# A minibinder for the tryptophan face of a DNA repair protein

A lone tryptophan lay at the heart of the binding site, on a helix of a DNA repair protein from Pseudomonadota. Around it were the target's N-terminal segment, a short strand, and the loop leaving the helix. Variants of a 73-residue helical minibinder were compared against this surface. All structures and binding effects described here were computed, and none was measured.

Target sequence: MQATNVISSPSALRDWLRLYCADLQHEVFLVLFLDAHHRVFEVEPMFRGTVTQTAVYPREVVKAALSRNAAAVAFAHNHPSGVAEPSRADEFLTQSLKSALALVDVRVIDHFVVAGDQLVSMAERGLL

Starting binder: SETIRETLEAIRRAEGFEAMVLIAELTLLVRKYDPEIARRIQRLLHTVKRMSKEEVVEYIEELVEELEEKLAQ

Folding the sequences together gives this model.
Amino acid sequence: MQATNVISSPSALRDWLRLYCADLQHEVFLVLFLDAHHRVFEVEPMFRGTVTQTAVYPREVVKAALSRNAAAVAFAHNHPSGVAEPSRADEFLTQSLKSALALVDVRVIDHFVVAGDQLVSMAERGLL
Amino acid sequence: SETIRETLEAIRRAEGFEAMVLIAELTLLVRKYDPEIARRIQRLLHTVKRMSKEEVVEYIEELVEELEEKLAQ
Repeated sequence: MQATNVISSPSALRDWLRLYCADLQHEVFLVLFLDAHHRVFEVEPMFRGTVTQTAVYPREVVKAALSRNAAAVAFAHNHPSGVAEPSRADEFLTQSLKSALALVDVRVIDHFVVAGDQLVSMAERGLL
Repeated sequence: SETIRETLEAIRRAEGFEAMVLIAELTLLVRKYDPEIARRIQRLLHTVKRMSKEEVVEYIEELVEELEEKLAQ
């Protein structure tokens, strides 16, 4: 169980996200903070309720990434409806956050949409 | 069962995000034996940041004892 203070593999991260989002009856937006080796060293829920561009503020995400000295970030949110398909709103929010973080040299690695056992990577879909 | 207890001892010593990682690992270990108890451990992922270490450890200890009693039958 060495190096247990980070999540360093893609499969471990996906398992962790499914476990975290299971049984949630409301939407949550997570910011995953990554070090220079792209290991996840912290996860912060930054909004509860419906995920929209107006409900997640880029300035707060930028502040959170900088205060933790994150080299990169990833995002995750759940769809309690059970459909993991990314929405147009998810795409717009992701681009907005990506643009804001790029100004301060923080890279967005992915955005995961979680619904039940389903997990969709927006990067794998070419939507990042 | 010794791996489950070892993981609980690691949670007792953990700080910050490490506790969340270890709670997820413990959930997966317990799920092989009792999915209902594992779901109760899993729900700690949502609350652990707002709980004292003592509350987290005590809650998990009770669940592990419940599991051990069921396995002893």

At the start, the binder's second helix reached from the target's N-terminus to the strand, while its third helix lay against target Leu19, Tyr20 and Leu24. Each step made one or two replacements in the working design, meaning the best binder up to that point.

## The target's N-terminal segment and tryptophan helix

In step 1, glutamate 25 to tyrosine, the predicted interaction with the target was greatly strengthened. The glutamate had rested against target Met1, whereas the tyrosine lay on Val6, a nonpolar partner that plausibly suited its ring. Other contacts rearranged, with binder Phe17 reaching target Leu13 and binder Leu22 reaching target Ala3. The tyrosine was carried forward.

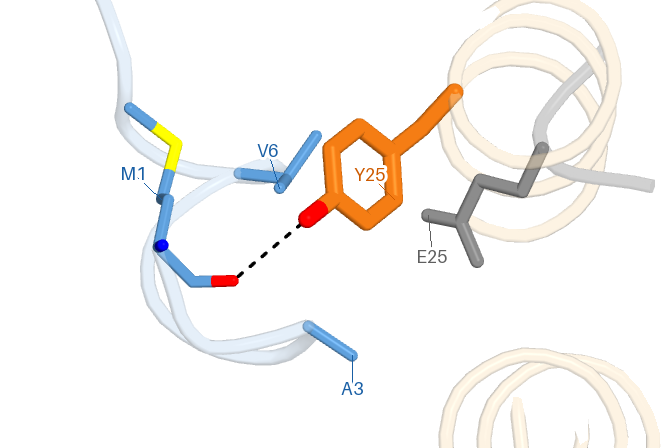
Glutamate 25 to tyrosine near target Met1, Ala3 and Val6, with the old side chain gray, the new one orange and target residues blue. Throughout, dashed lines are the polar contacts of just the one model drawn; some don't hold up in repeat predictions, and the text doesn't count them.

In step 2, the leucine 28 to arginine form was predicted to perform worse than the working design. Leucine had touched target Asp15 and Leu19. Arginine made a salt bridge to Asp15 but left Leu19, suggesting that the charge pair did not repay the lost nonpolar contact. Leucine stayed.

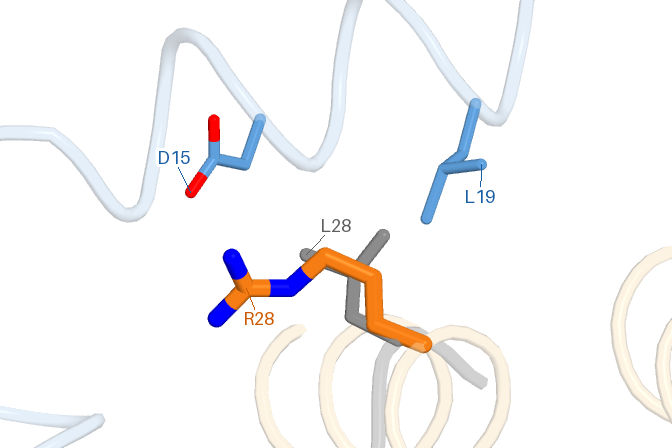
Leucine 28 to arginine beside target Asp15 and Leu19.

For step 3, alanine 24 to methionine, modelled binding deteriorated sharply. Alanine had sat directly against target Trp16, and the variant could not be placed reliably on the target. There was probably too little room for a long side chain, and alanine was retained.

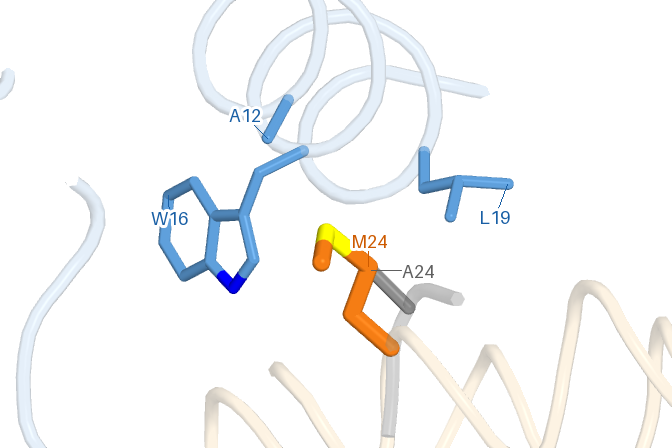
Alanine 24 to methionine with target Ala12, Trp16 and Leu19.

Step 4 combined leucine 22 to glutamate with histidine 46 to arginine, and predicted affinity was far lower. The leucine had covered target Ala3 and Ile7. The histidine had lain against target Tyr20 and Leu24, hydrogen bonding to the Tyr20 backbone. No dependable bound structure emerged, and the pair was dropped. A charge facing the nonpolar N-terminal patch was a possible cause, though this step could not separate the two replacements.

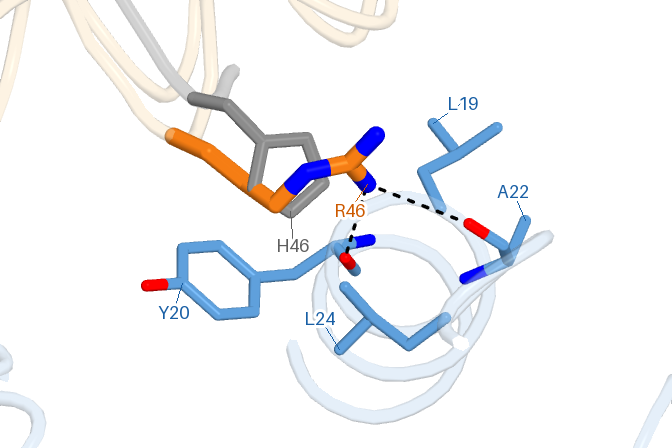
Histidine 46 to arginine near target Leu19, Tyr20, Ala22 and Leu24.

Step 5 evaluated glutamate 18 to isoleucine with lysine 49 to tyrosine, and this binder was expected to bind much more weakly. Isoleucine only grazed target Ile7, where glutamate had made firm contact, and tyrosine lost the lysine's hydrogen bond to the target's Val43 backbone. Binder Leu22 also left target Ile7. Either replacement could have been responsible, and neither was kept.

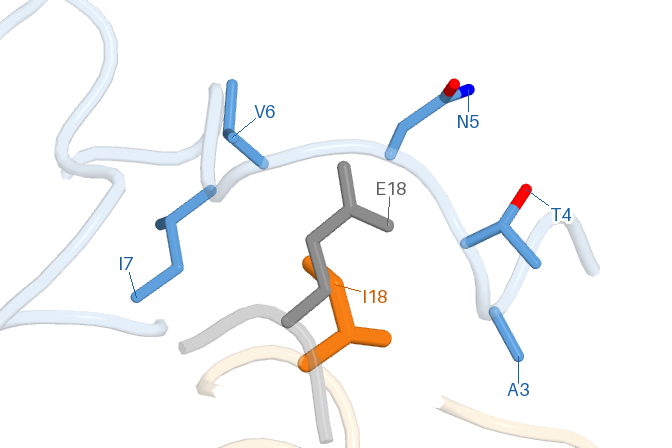
Glutamate 18 to isoleucine along target Ala3 through Ile7.

The step 6 variant, tyrosine 25 to glutamine, was predicted to bind about as tightly as the working design. Glutamine gave up target Val6 and merely brushed Ala12. Binder Val21 gained target Ile7, while binder Leu22 lost its contacts. The ring on Val6 therefore seemed dispensable, but tyrosine remained in the working design.

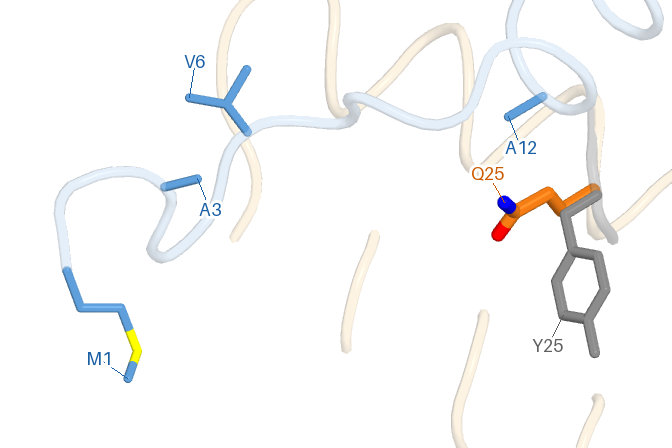
Tyrosine 25 to glutamine with target Met1, Ala3, Val6 and Ala12.

In step 7, threonine 27 to alanine with leucine 28 to isoleucine, the computed interaction was weakened. Alanine scarcely reached target Leu19, which threonine had contacted, while isoleucine kept both target Asp15 and Leu19. Thinner coverage of Leu19 was a plausible cause, though isoleucine's different branching could also have mattered. Both were set aside.

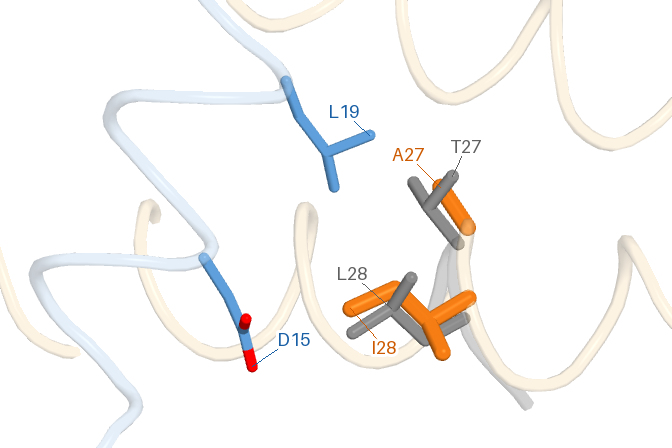
Threonine 27 to alanine and leucine 28 to isoleucine beside target Asp15 and Leu19.

In step 8, the tyrosine 25 to leucine form was predicted to perform far worse. Leucine lost target Val6 and found no stable partner, and binder Phe17 slipped off target Leu13 and Trp16. Since glutamine had been tolerated, hydrophobicity alone did not appear to satisfy this position. Tyrosine stayed.

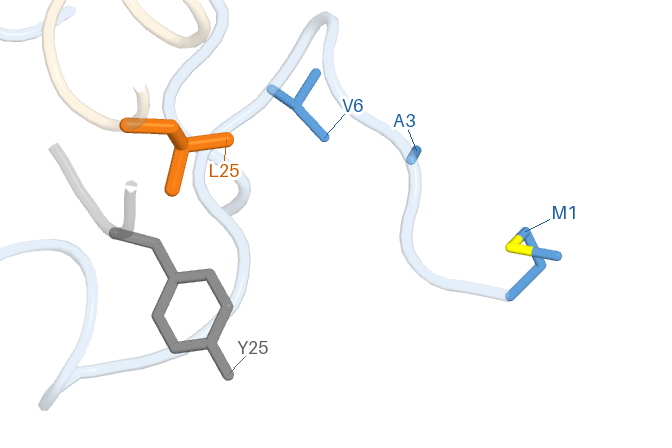
Tyrosine 25 to leucine near target Met1, Ala3 and Val6.

## Between the tryptophan and the strand

For step 9, phenylalanine 17 to isoleucine, predicted binding deteriorated greatly. The ring had bridged Leu13 and Trp16 on the target's helix with Val40, Phe41 and Val43 in and beside its strand. The variant gave no trustworthy pose, perhaps because a shorter side chain could not span that gap, and was discarded.

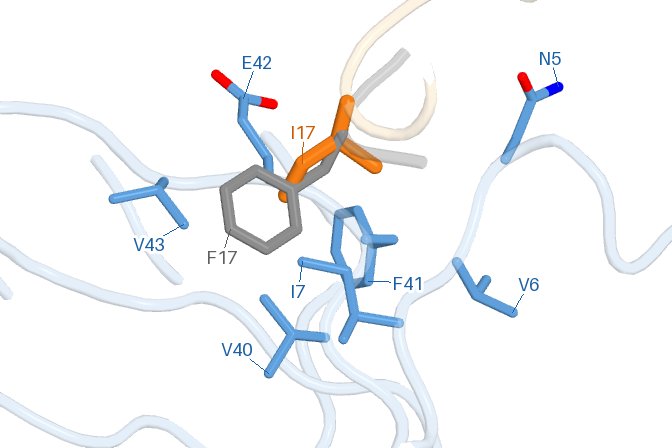
Phenylalanine 17 to isoleucine with target Asn5 through Ile7 and Val40 through Val43.

Step 10 changed valine 21 to leucine, and predicted affinity was higher. Valine had only skimmed target Val6, Ile7, Ala12 and Trp16. Leucine, longer by one carbon, settled against Ala12 and Trp16, apparently filling spare room beside the tryptophan. It joined the working design.

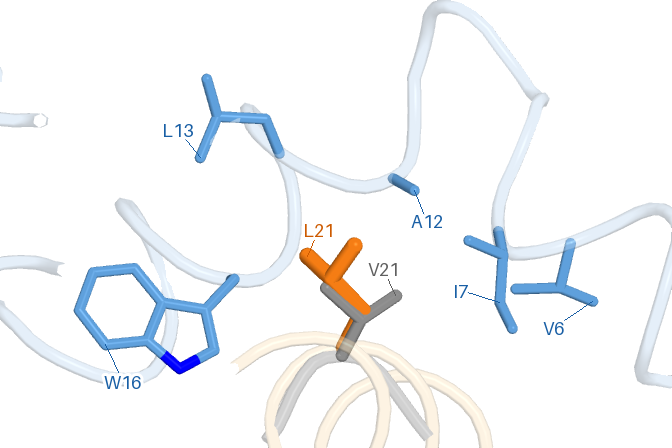
Valine 21 to leucine among target Val6, Ile7, Ala12, Leu13 and Trp16.

Step 11 evaluated phenylalanine 17 to isoleucine again, now alongside binder Leu21, and this binder was expected to bind more weakly. Isoleucine held target Val40, Phe41 and Val43 but lost Leu13 and Trp16, and binder Leu21 came away from target Ala12. The penalty was milder than in step 9, suggesting that it depended on the neighboring residues. Phenylalanine was retained.

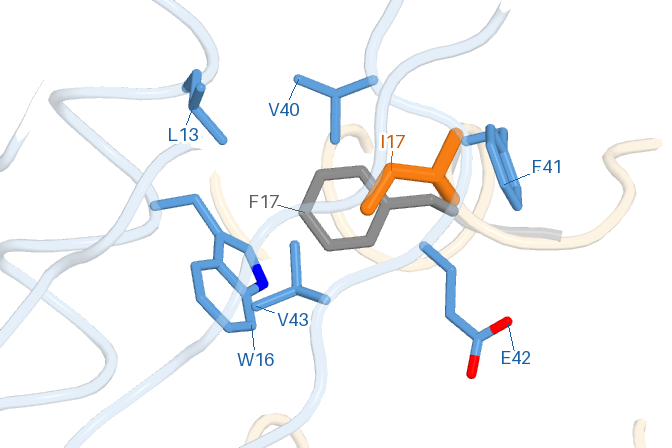
Phenylalanine 17 to isoleucine with target Leu13, Trp16 and Val40 through Val43.

The step 12 variant, methionine 20 to arginine with leucine 22 to valine, was predicted to bind far less tightly. Arginine traded methionine's contact with target Trp16 for a salt bridge to Glu42 and a hydrogen bond to the Val43 backbone. Valine lost the leucine's hold on target Ala3 and Ile7. The new polar bonds apparently could not offset the lost packing, although the blame could not be apportioned. Neither replacement was kept.

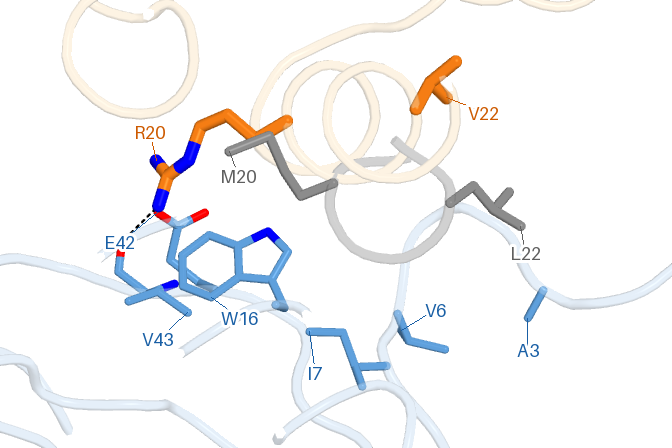
Methionine 20 to arginine and leucine 22 to valine near target Ala3, Ile7, Trp16, Glu42 and Val43.

## The binder's third helix

In step 13, histidine 46 to tryptophan, the modelled interaction was greatly weakened. The new ring kept histidine's contacts with target Tyr20 and Leu24, including the backbone hydrogen bond, and added Asp23. However, the binder shifted, and its Phe17 left target Leu13 and Trp16. Extra bulk at this edge may have disturbed the center of the interface. Histidine stayed.

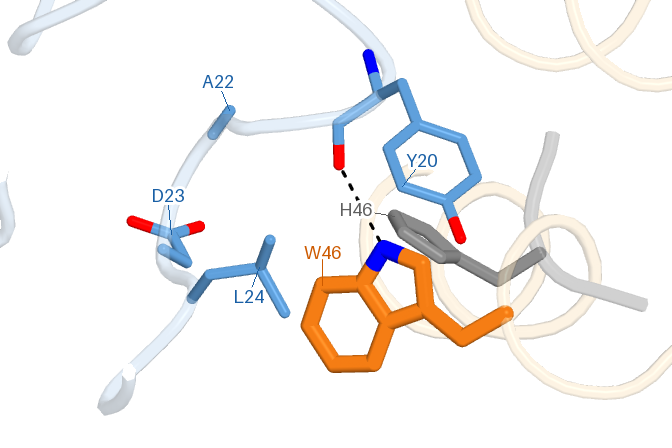
Histidine 46 to tryptophan beside target Tyr20, Ala22, Asp23 and Leu24.

In step 14, the proline 35 to lysine form was predicted to perform on a par with the working design. Neither residue made lasting contact with the target, which fitted the neutral result. Proline was left in place.

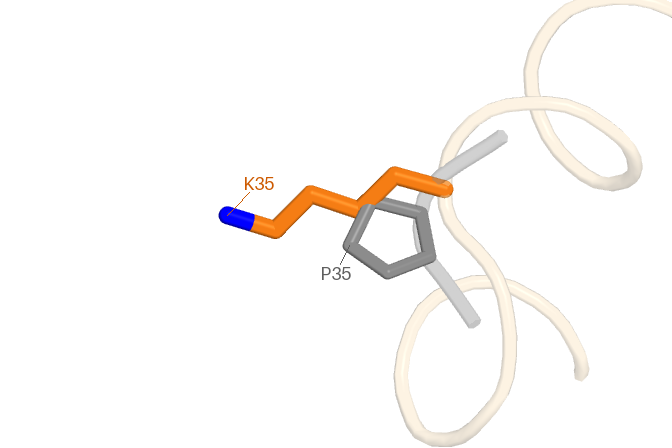
Proline 35 to lysine, with no target residue close enough to be drawn.

For step 15, histidine 46 to phenylalanine, computed binding deteriorated severely, and no reliable pose was found. A phenylalanine side chain cannot make histidine's hydrogen bond to the target's Tyr20 backbone, so losing that bond was a likely contributor. The replacement was dropped.

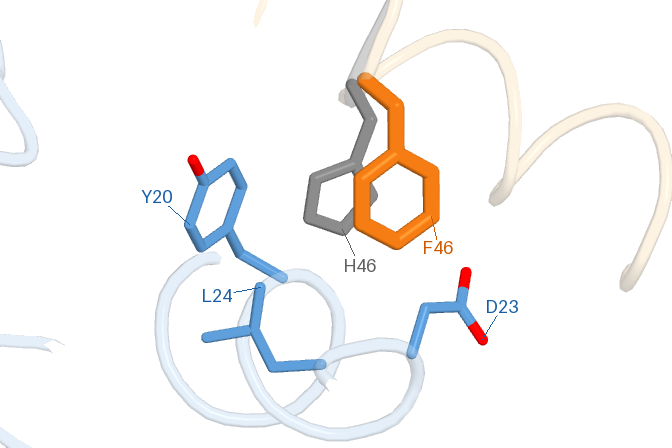
Histidine 46 to phenylalanine, with the variant laid onto the earlier design's pose near target Tyr20, Asp23 and Leu24.

Step 16 paired histidine 46 to arginine with threonine 47 to glutamate, and predicted affinity was similar. Arginine kept the contacts with target Tyr20 and Leu24 and hydrogen bonded to the backbones of both Tyr20 and Ala22. Binder position 47 had no consistent partner before or after. The pair was not adopted, but the tolerance of arginine pointed to binder Glu22 as the likelier problem in step 4.

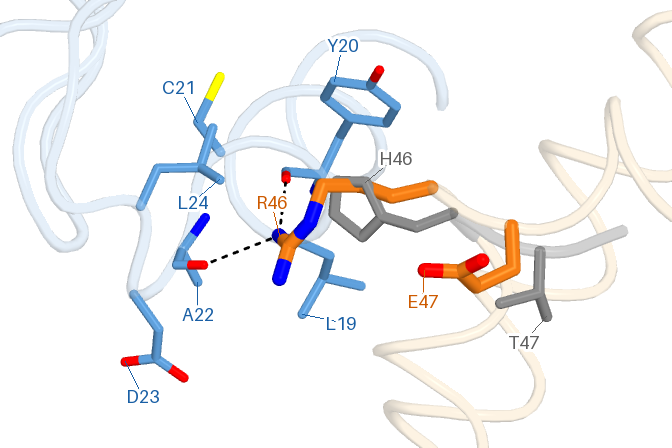
Histidine 46 to arginine and threonine 47 to glutamate along target Leu19 through Leu24.

## The tryptophan and the edges of the site

Step 17 evaluated glutamate 2 to methionine with methionine 20 to glutamate, and this binder was expected to bind more strongly. Binder position 2, previously without a steady partner, now lay across target Met1, Gln2, Ala3 and Val6. At position 20, packing against target Trp16 gave way to a hydrogen bond, presumably with the indole NH. Binder Leu21 and Leu22 also gained target Ile7 and Val6, respectively. Either replacement or both could have helped, and they were carried forward together.

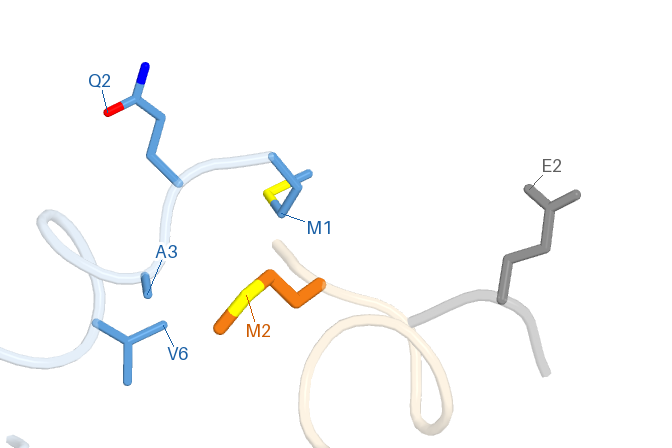
Glutamate 2 to methionine, with the old binder laid onto the new pose beside target Met1, Gln2, Ala3 and Val6.

The step 18 variant, lysine 49 to tryptophan, was predicted to bind about as tightly as the working design. It lost the hydrogen bond to the target's Val43 backbone and gained nothing stable in return. That bond thus seemed to contribute little, casting suspicion on binder Ile18 in step 5. Lysine stayed.

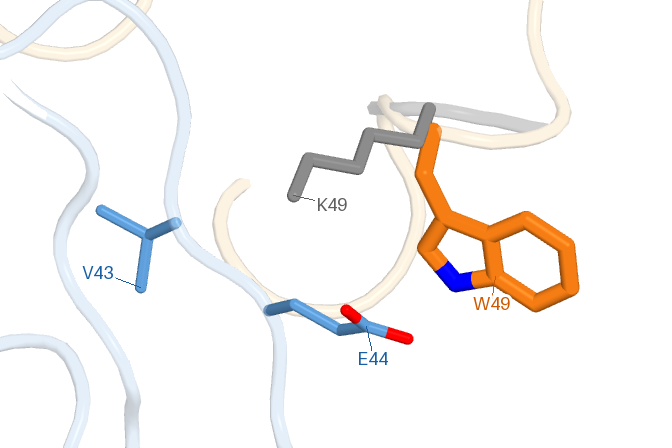
Lysine 49 to tryptophan near target Val43 and Glu44.

In step 19, phenylalanine 17 to leucine, the predicted interaction was preserved. Leucine lay along target Val40 through Val43 and, like isoleucine, lost Leu13 and Trp16. This time binder Leu21 picked up target Leu13, which may have compensated. Leucine's shape or the altered working design could have explained the contrast with isoleucine. Phenylalanine was retained.

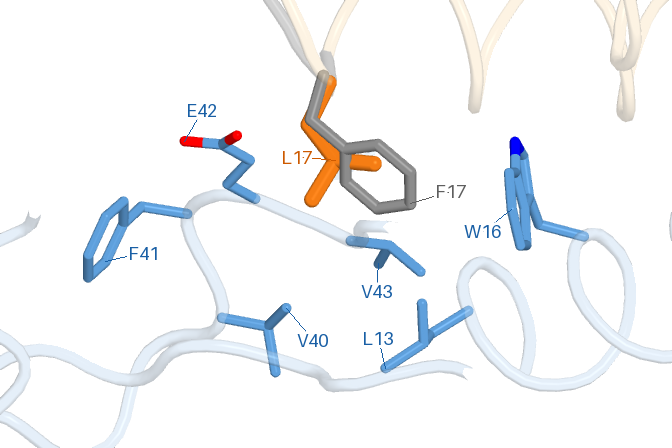
Phenylalanine 17 to leucine with target Leu13, Trp16 and Val40 through Val43.

## The whole interface

The best design came from step 17 and was predicted to bind far better than the start, with a confidently modelled interface. It carried glutamate 2 to methionine, methionine 20 to glutamate, valine 21 to leucine and glutamate 25 to tyrosine.

Final binder: SMTIRETLEAIRRAEGFEAELLIAYLTLLVRKYDPEIARRIQRLLHTVKRMSKEEVVEYIEELVEELEEKLAQ

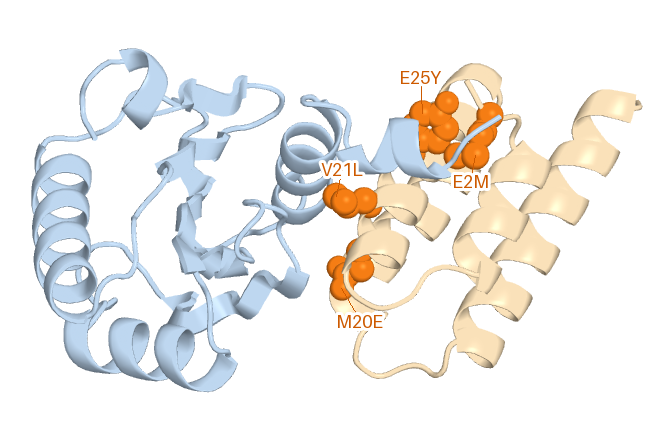
The whole final complex, with the target pale blue, the binder pale orange and side chains that differ from the start as orange spheres.

The predictions favored a close fit around target Trp16, with a small alanine at binder position 24, leucine at 21, and phenylalanine at 17, where leucine also served. Toward the target's N-terminus, they favored keeping binder Glu18 and Leu22, with tyrosine or glutamine at 25. Binder Met2 and Glu20 were favored as a pair. Target Leu19 was best covered by binder Thr27 and Leu28, alongside the untested Gln42 and Leu45. At binder position 46, the predictions favored histidine or arginine, both able to donate a hydrogen bond to the target's Tyr20 backbone.

They weighed against methionine at 24, isoleucine at 17, glutamate or leucine at 25, and phenylalanine or tryptophan at 46. More broadly, they disfavored variants that gave up nonpolar packing on this target in exchange for salt bridges.